The target is a tail assembly chaperone.

Target sequence: MSENFNNDLNKKSQEELELEKRQDERQVIDRLIRGVNDTYIKDYDLPEYDLKFTIKIKAPNAIQLAKIHARTASYLDGMNIYQSEYILIVYQTLSTLKLCGIDVPEFIKKEEELYNLDIIYTIGRDFINWLDTFRR

Starting binder: GLQEQLEAARRSFFAFAKEFAESDDDEAADFNARRLYESFSLFNQALLEPDPDRKQRLVDELVAVLAQ

In silico complex, binder last:
Amino acid sequence: MSENFNNDLNKKSQEELELEKRQDERQVIDRLIRGVNDTYIKDYDLPEYDLKFTIKIKAPNAIQLAKIHARTASYLDGMNIYQSEYILIVYQTLSTLKLCGIDVPEFIKKEEELYNLDIIYTIGRDFINWLDTFRR
Amino acid sequence: GLQEQLEAARRSFFAFAKEFAESDDDEAADFNARRLYESFSLFNQALLEPDPDRKQRLVDELVAVLAQ
């Protein structure tokens, strides 16, 4: 029943390449004109889990984005079409952190012991929102 | 059968996707990124295609792209 994800991912495969190229060009121009920080940094304080940590993600280029999508597909055994948006964001975020993360917290690196996916989803949603500030 | 061919293609796509994601080969990166997106698009189209003749053609094309 994941028709929306499959359609989104198929369209994103072609539209994503075109969009990634346009956004990469805009980011280069923005850096030349106004100086753009291409590293996402956010501090998290989650007292309900007794966790404080910092997430640092360097904005991926077009090739890194393709590798993020490839790793996401690997996490899901190619069954992306059958997954909820929540699960897709979780595994895309793990893939993003693996390829573009800086000093990733240890509890995220130990994926076999990672049970609270809500933390990963929150990180992913925040990073996606940050990326959207470049897509005017 | 067609379903077995699609399942084999899924496994080939998974193996390719994992290899590409872990690769640091910059020379092939553009080619493999295009191949990734093309194969993923064909795989998803094949999964959703109700007409068995069109589905077979999509699977054949997927196998060819993965064999590059």

All structures and binding outcomes here are computational predictions, and none has been measured.

The first variant puts N44F into helix 2 of the binder, and predicted binding is weaker than for the starting design. N44 only grazes target I81, and with F44 the binder has no reliably modelled position on the target. An aromatic ring may be too bulky here. The starting design remains the parent, the best design so far, on which each new mutation is made.

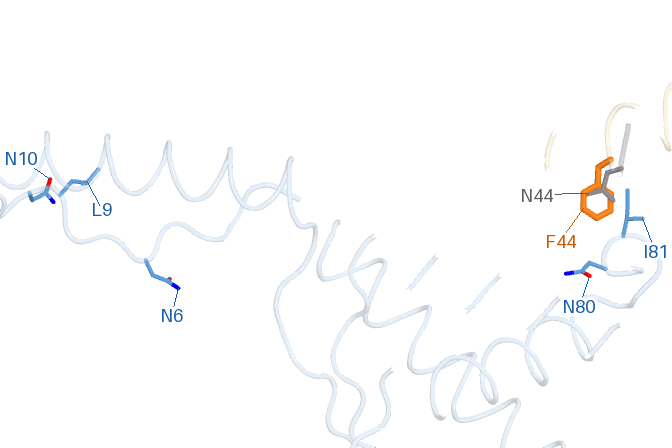
N44F, with the old side chain in gray, the new one in orange, and target N6, L9, N10, N80 and I81 in blue. Only one of the repeated predictions is pictured each time, with dashes for its possible hydrogen bonds; the text goes by what most predictions agree on, which may be fewer bonds.

A33L, also in helix 2, is predicted to be strongly deleterious. A33 lightly touches target I63 and A66, whereas the leucine variant yields no dependable complex. A lightly touching alanine does not always mark spare room: the two helices may approach too closely to admit a larger side chain.

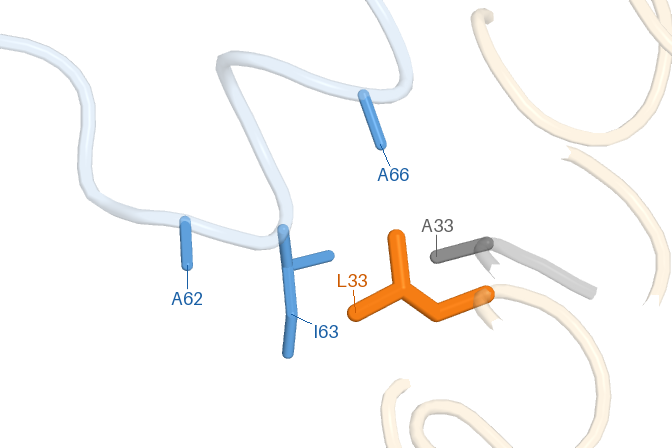
Binder mutation A33L beside target A62, I63 and A66.

With D30M, near the start of helix 2, predicted binding is essentially unchanged. D30 brushes target I63, and methionine packs against it. The pairing of two nonpolar side chains is chemically sensible, but it brings no clear advantage and is not kept.

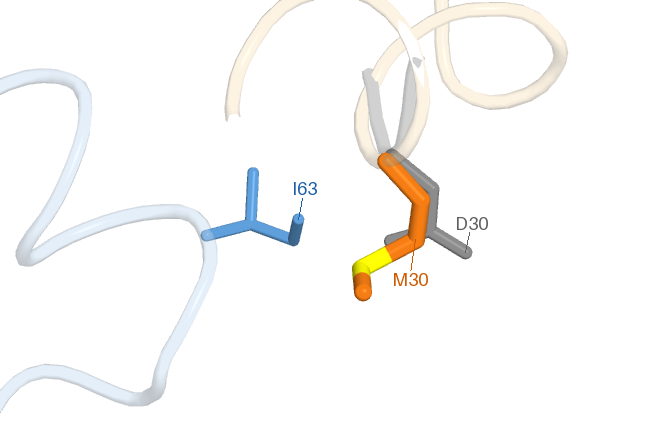
D30M on the binder, shown with target I63.

The helix 2 mutation S41Q weakens predicted binding. S41 has no consistent contact with the target, and the glutamine variant cannot be placed with confidence, so the contacts do not explain the loss. The parent keeps its serine.

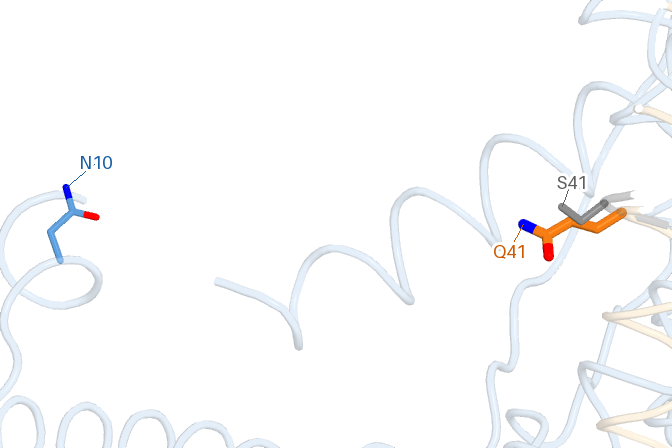
The S41Q site together with target N10.

A29D changes an early residue of helix 2, and predicted binding is stronger. A29 packs against target I63; aspartate keeps that contact and adds a salt bridge to target K67. The gain probably comes from bringing a negative charge within reach of the lysine without giving up the packing. This variant becomes the parent.

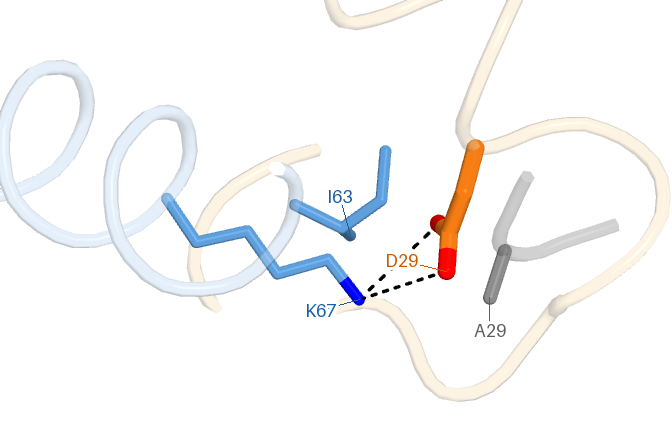
Binder mutation A29D with target I63 and K67.

On this parent, N44R in helix 2 is predicted to be deleterious. N44 now rests against target I81, and arginine does too, but the binder shifts on the target. Binder F43 loses its contact with target G78, and binder L48 loses its contact with target I81. Taken with N44F, this suggests that a large side chain here disturbs the seating of the helix. The mutation is dropped.

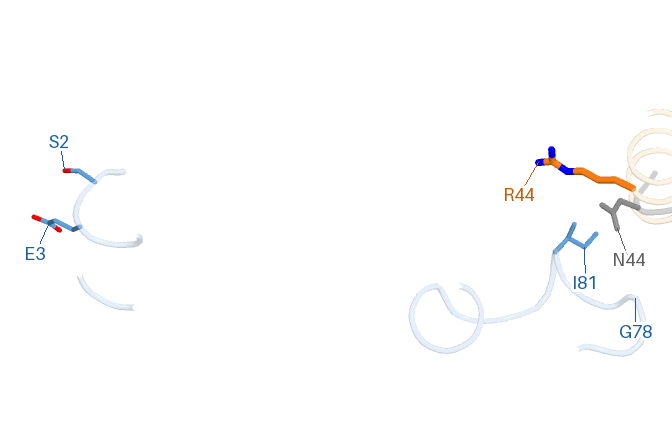
N44R on the binder, with target S2, E3, G78 and I81.

Predicted binding is far weaker with A33F in helix 2. The light contacts of alanine with target I63 and A66 give way to a complex too uncertain to interpret. Both leucine and phenylalanine fare badly despite the nonpolar surroundings, which points to size as the likely problem. A33 stays.

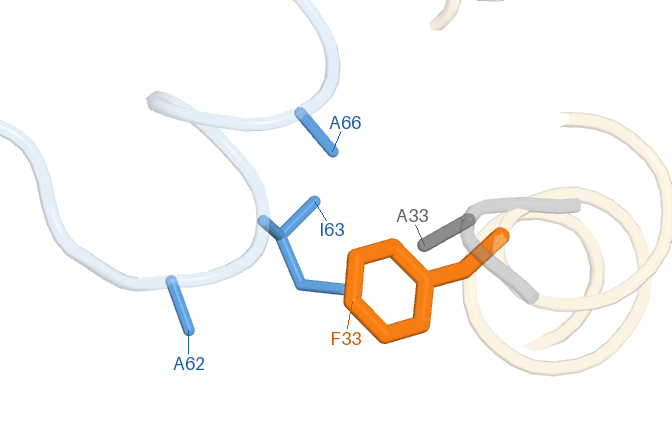
The A33F site and target A62, I63 and A66.

N44S, in helix 2, is predicted to be neutral. Serine gives up the packing of asparagine against target I81, and binder L47 also loses contact with that isoleucine. Position 44 thus seems to tolerate a smaller side chain more readily than a larger one. The parent retains N44.

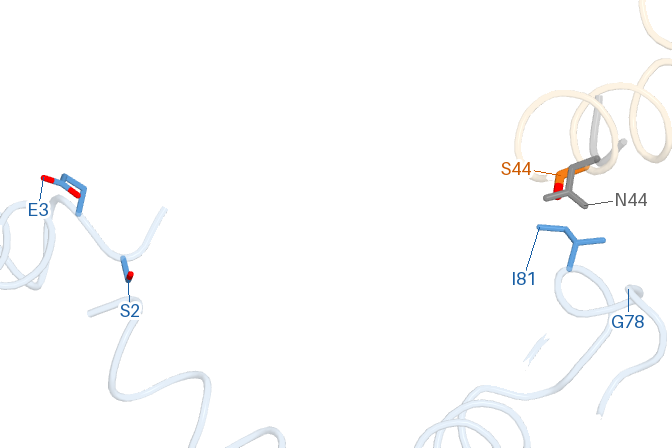
Binder mutation N44S shown with target S2, E3, G78 and I81.

L36F, in the middle of helix 2, makes predicted binding much stronger. Leucine lies against target A66 and A70, while phenylalanine covers target H69, A70 and A73. The small target alanines plausibly leave a shallow surface that a broad ring fills better, with the histidine alongside as a further packing partner. L36F joins A29D in the parent.

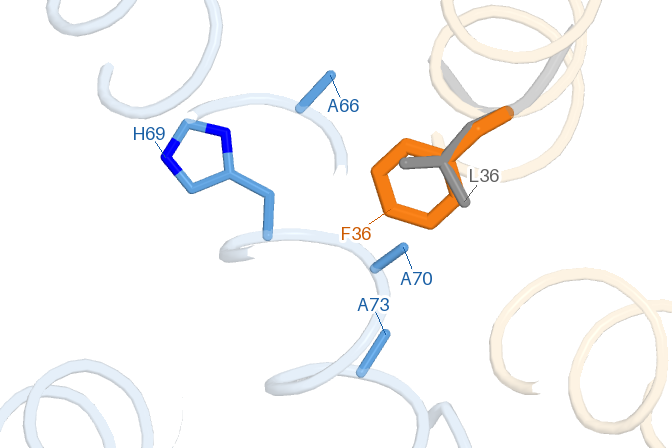
L36F, with the old binder laid onto the new pose, beside target A66, H69, A70 and A73.

In helix 1, A21Y leaves predicted binding about the same. A21 contacts target A70 and R71, and tyrosine extends this to target K67 and S74. Elsewhere, binder F14 gains contact with target G78, while binder A17 comes away from target A70. The gains and the loss may offset one another, and the mutation is not carried forward.

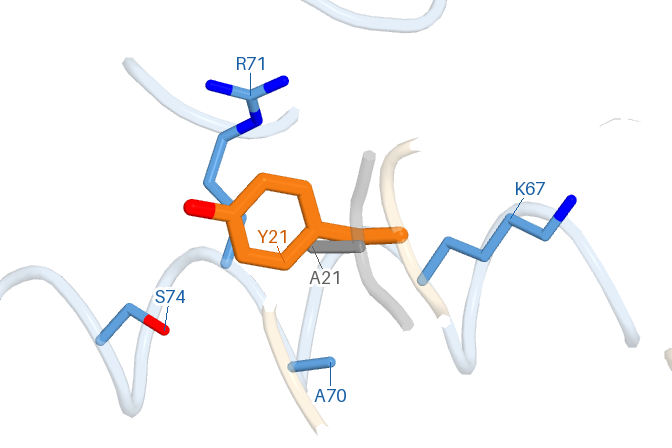
Binder mutation A21Y with target K67, A70, R71 and S74.

The helix 2 variant D30H is predicted to bind about as well as the parent. Like methionine, histidine turns a glancing touch on target I63 into real packing. Neither replacement helps, so closer contact from this position appears to be worth little, and D30 remains.

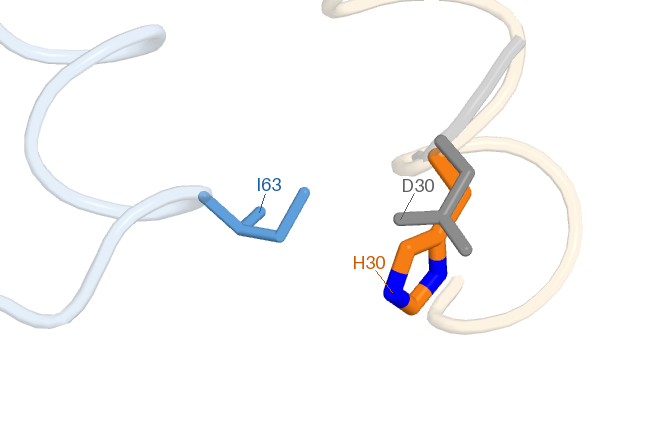
The D30H site next to target I63.

L42R, in helix 2, has a neutral predicted effect. Neither leucine nor arginine makes lasting contact with the target, although binder L47 picks up target Y82 in the variant. Lying outside the interface probably lets this position accept a drastic change in chemistry. The parent is unchanged.

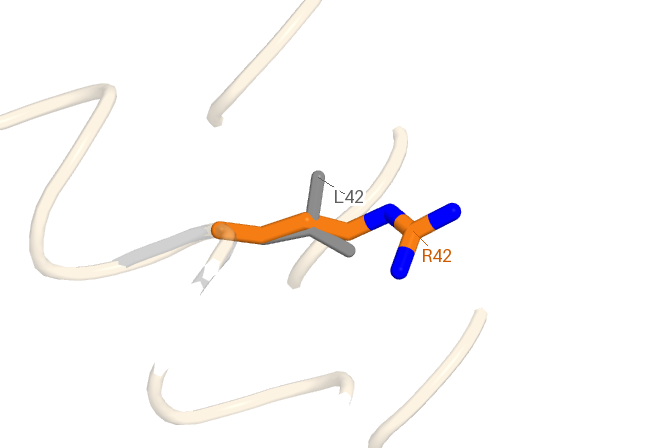
L42R on the binder, with no target residue close enough to be drawn.

E22W, at the end of helix 1, is predicted to be deleterious. E22 only just reaches target R71, whereas tryptophan packs against it. The added contact does not account for the result; one possibility is that a negative charge near the arginine is worth more than a large ring against it. E22 is retained.

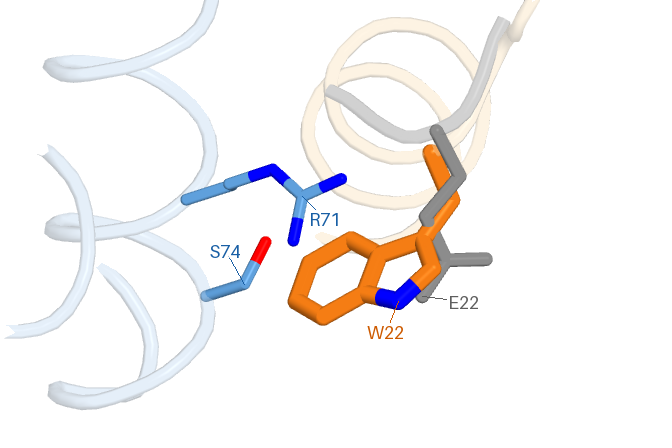
Binder mutation E22W beside target R71 and S74.

Predicted binding holds steady with K18R in helix 1. Lysine and arginine each skim target S74, so the swap preserves both the positive charge and the marginal contact. It is not adopted.

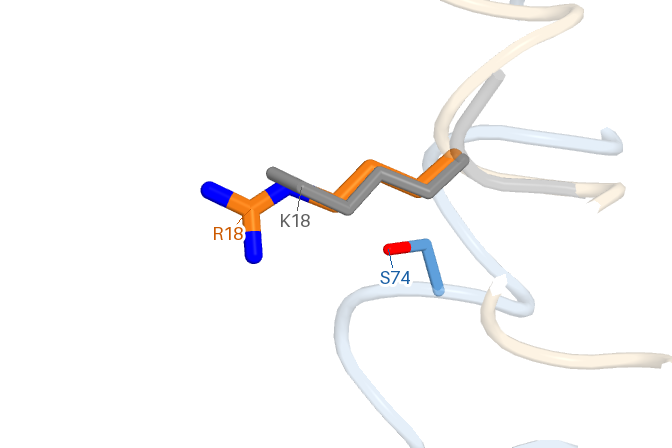
K18R on the binder, shown with target S74.

F14V, in helix 1, is predicted to be strongly beneficial. F14 packs against target S74 and D77, and valine keeps only the D77 contact. Elsewhere, however, binder E22 forms a salt bridge with target R71, and binder L47 packs against target M79. The smaller side chain may let both helices settle more favorably, giving up a local contact for better ones farther away. The parent now carries F14V, A29D and L36F.

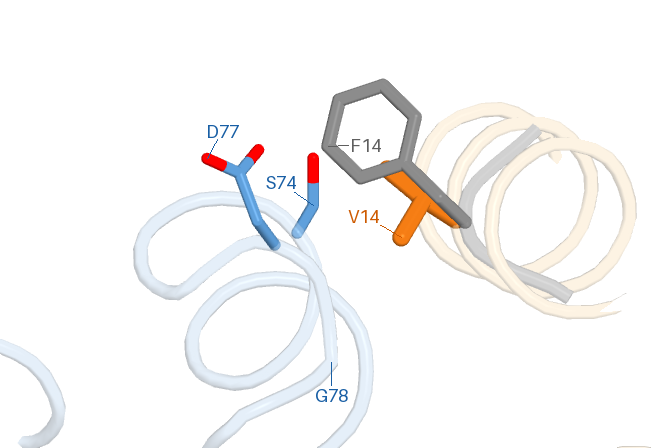
The F14V site with target S74, D77 and G78.

With F20M in helix 1, predicted binding is comparable to that of the new parent. Methionine lies against target A66, K67 and A70, just as phenylalanine does. This patch seems to accept a sizeable nonpolar side chain whether or not it is aromatic. The parent keeps F20.

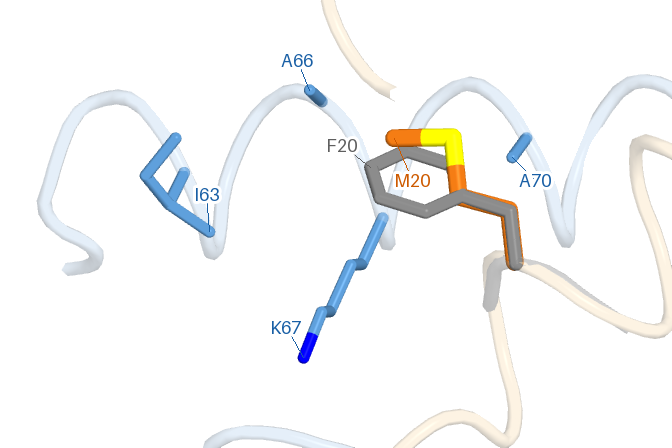
Binder mutation F20M with target I63, A66, K67 and A70.

F40Q, in helix 2, is predicted to be neutral. F40 packs against target N80, while glutamine makes only faint contact with target A73 and N80. The ring's packing on this polar residue is apparently dispensable, but replacing it gains nothing, so F40 stays.

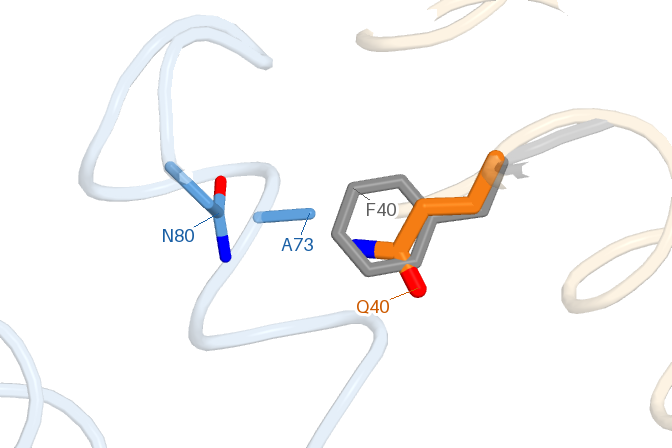
F40Q on the binder, alongside target A73 and N80.

The helix 2 mutation Y37Q makes little difference to predicted binding. Y37 packs against target A66 and H69 and hydrogen-bonds to the histidine, whereas glutamine merely grazes target A66. The contacts do not explain why so much can be lost at no clear cost. Y37 remains in the parent.

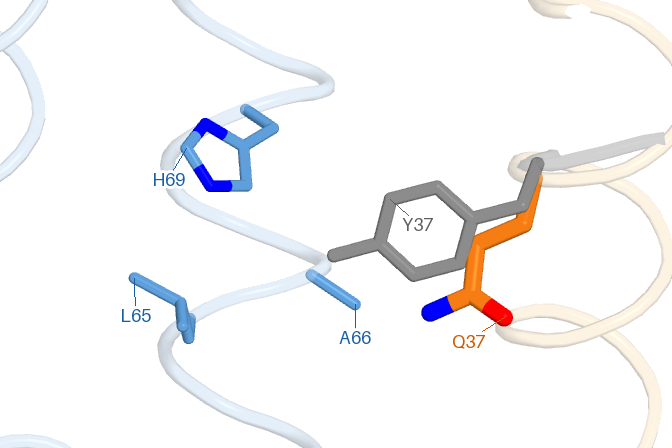
The Y37Q site with target L65, A66 and H69.

For K18N, in helix 1, predicted binding is level with the parent. Asparagine touches target S74 as lightly as lysine does. Together with K18R, this suggests that neither length nor positive charge matters much here, and K18 is kept.

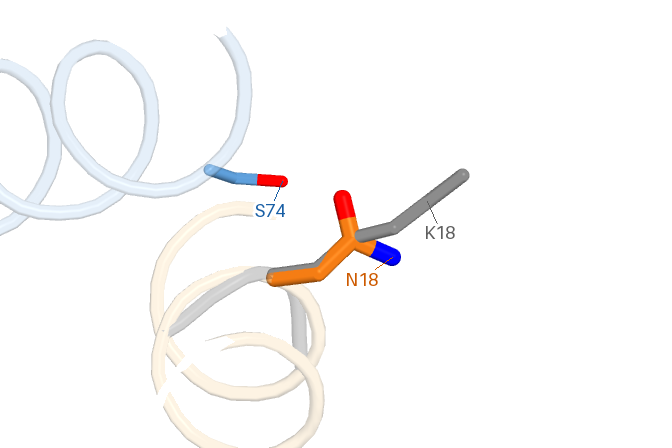
Binder mutation K18N near target S74.

The best design overall combines F14V, A29D and L36F. Its predicted binding is far stronger than that of the starting design, and its interface is modelled with confidence.

Final binder: GLQEQLEAARRSFVAFAKEFAESDDDEADDFNARRFYESFSLFNQALLEPDPDRKQRLVDELVAVLAQ

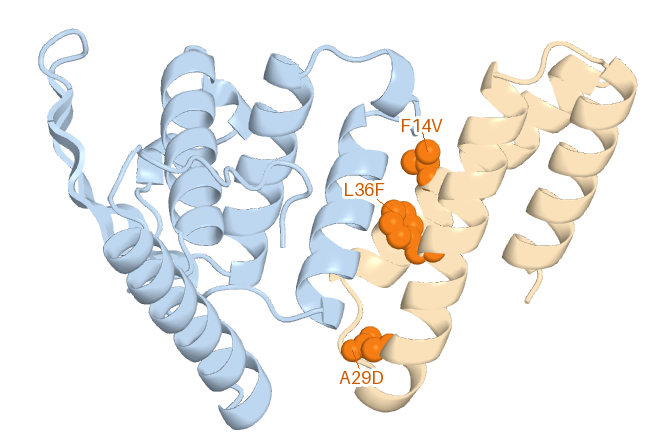
The whole final complex, with the target in pale blue, the binder in pale orange, and the side chains changed by F14V, A29D and L36F as orange spheres.

The predictions favor a binder that lays two helices over the target helix running through I63 to S74, covering its small A66, A70 and A73 side chains. Binder F13, A17, F20, A21, F36 and Y37 supply this cover. The clearest preference among them is for phenylalanine over leucine at position 36, while position 20 accepts either phenylalanine or methionine. Acidic side chains are favored at binder positions 29 and 22, opposite target K67 and R71, and position 14 does much better with compact valine than with phenylalanine. Binder R10 hydrogen-bonds to the backbone of target D77, the backbone of binder S23 bonds to target K67, and binder F43, L47 and L48 pack along the target stretch from G78 to Y82, although no variant tests these positions.

The changes to avoid, by these predictions, are bulky replacements for binder A33 above all, large side chains at position 44 (where asparagine or serine serves), glutamine at 41 and tryptophan at 22. Binder positions 18, 21, 30, 37, 40 and 42 each tolerate the substitutions tried, without benefit. Extra contact alone is a poor guide on this target, where the favored design has a ring over the alanine patch, modest side chains where room appears tight, and negative charges facing the target's lysine and arginine.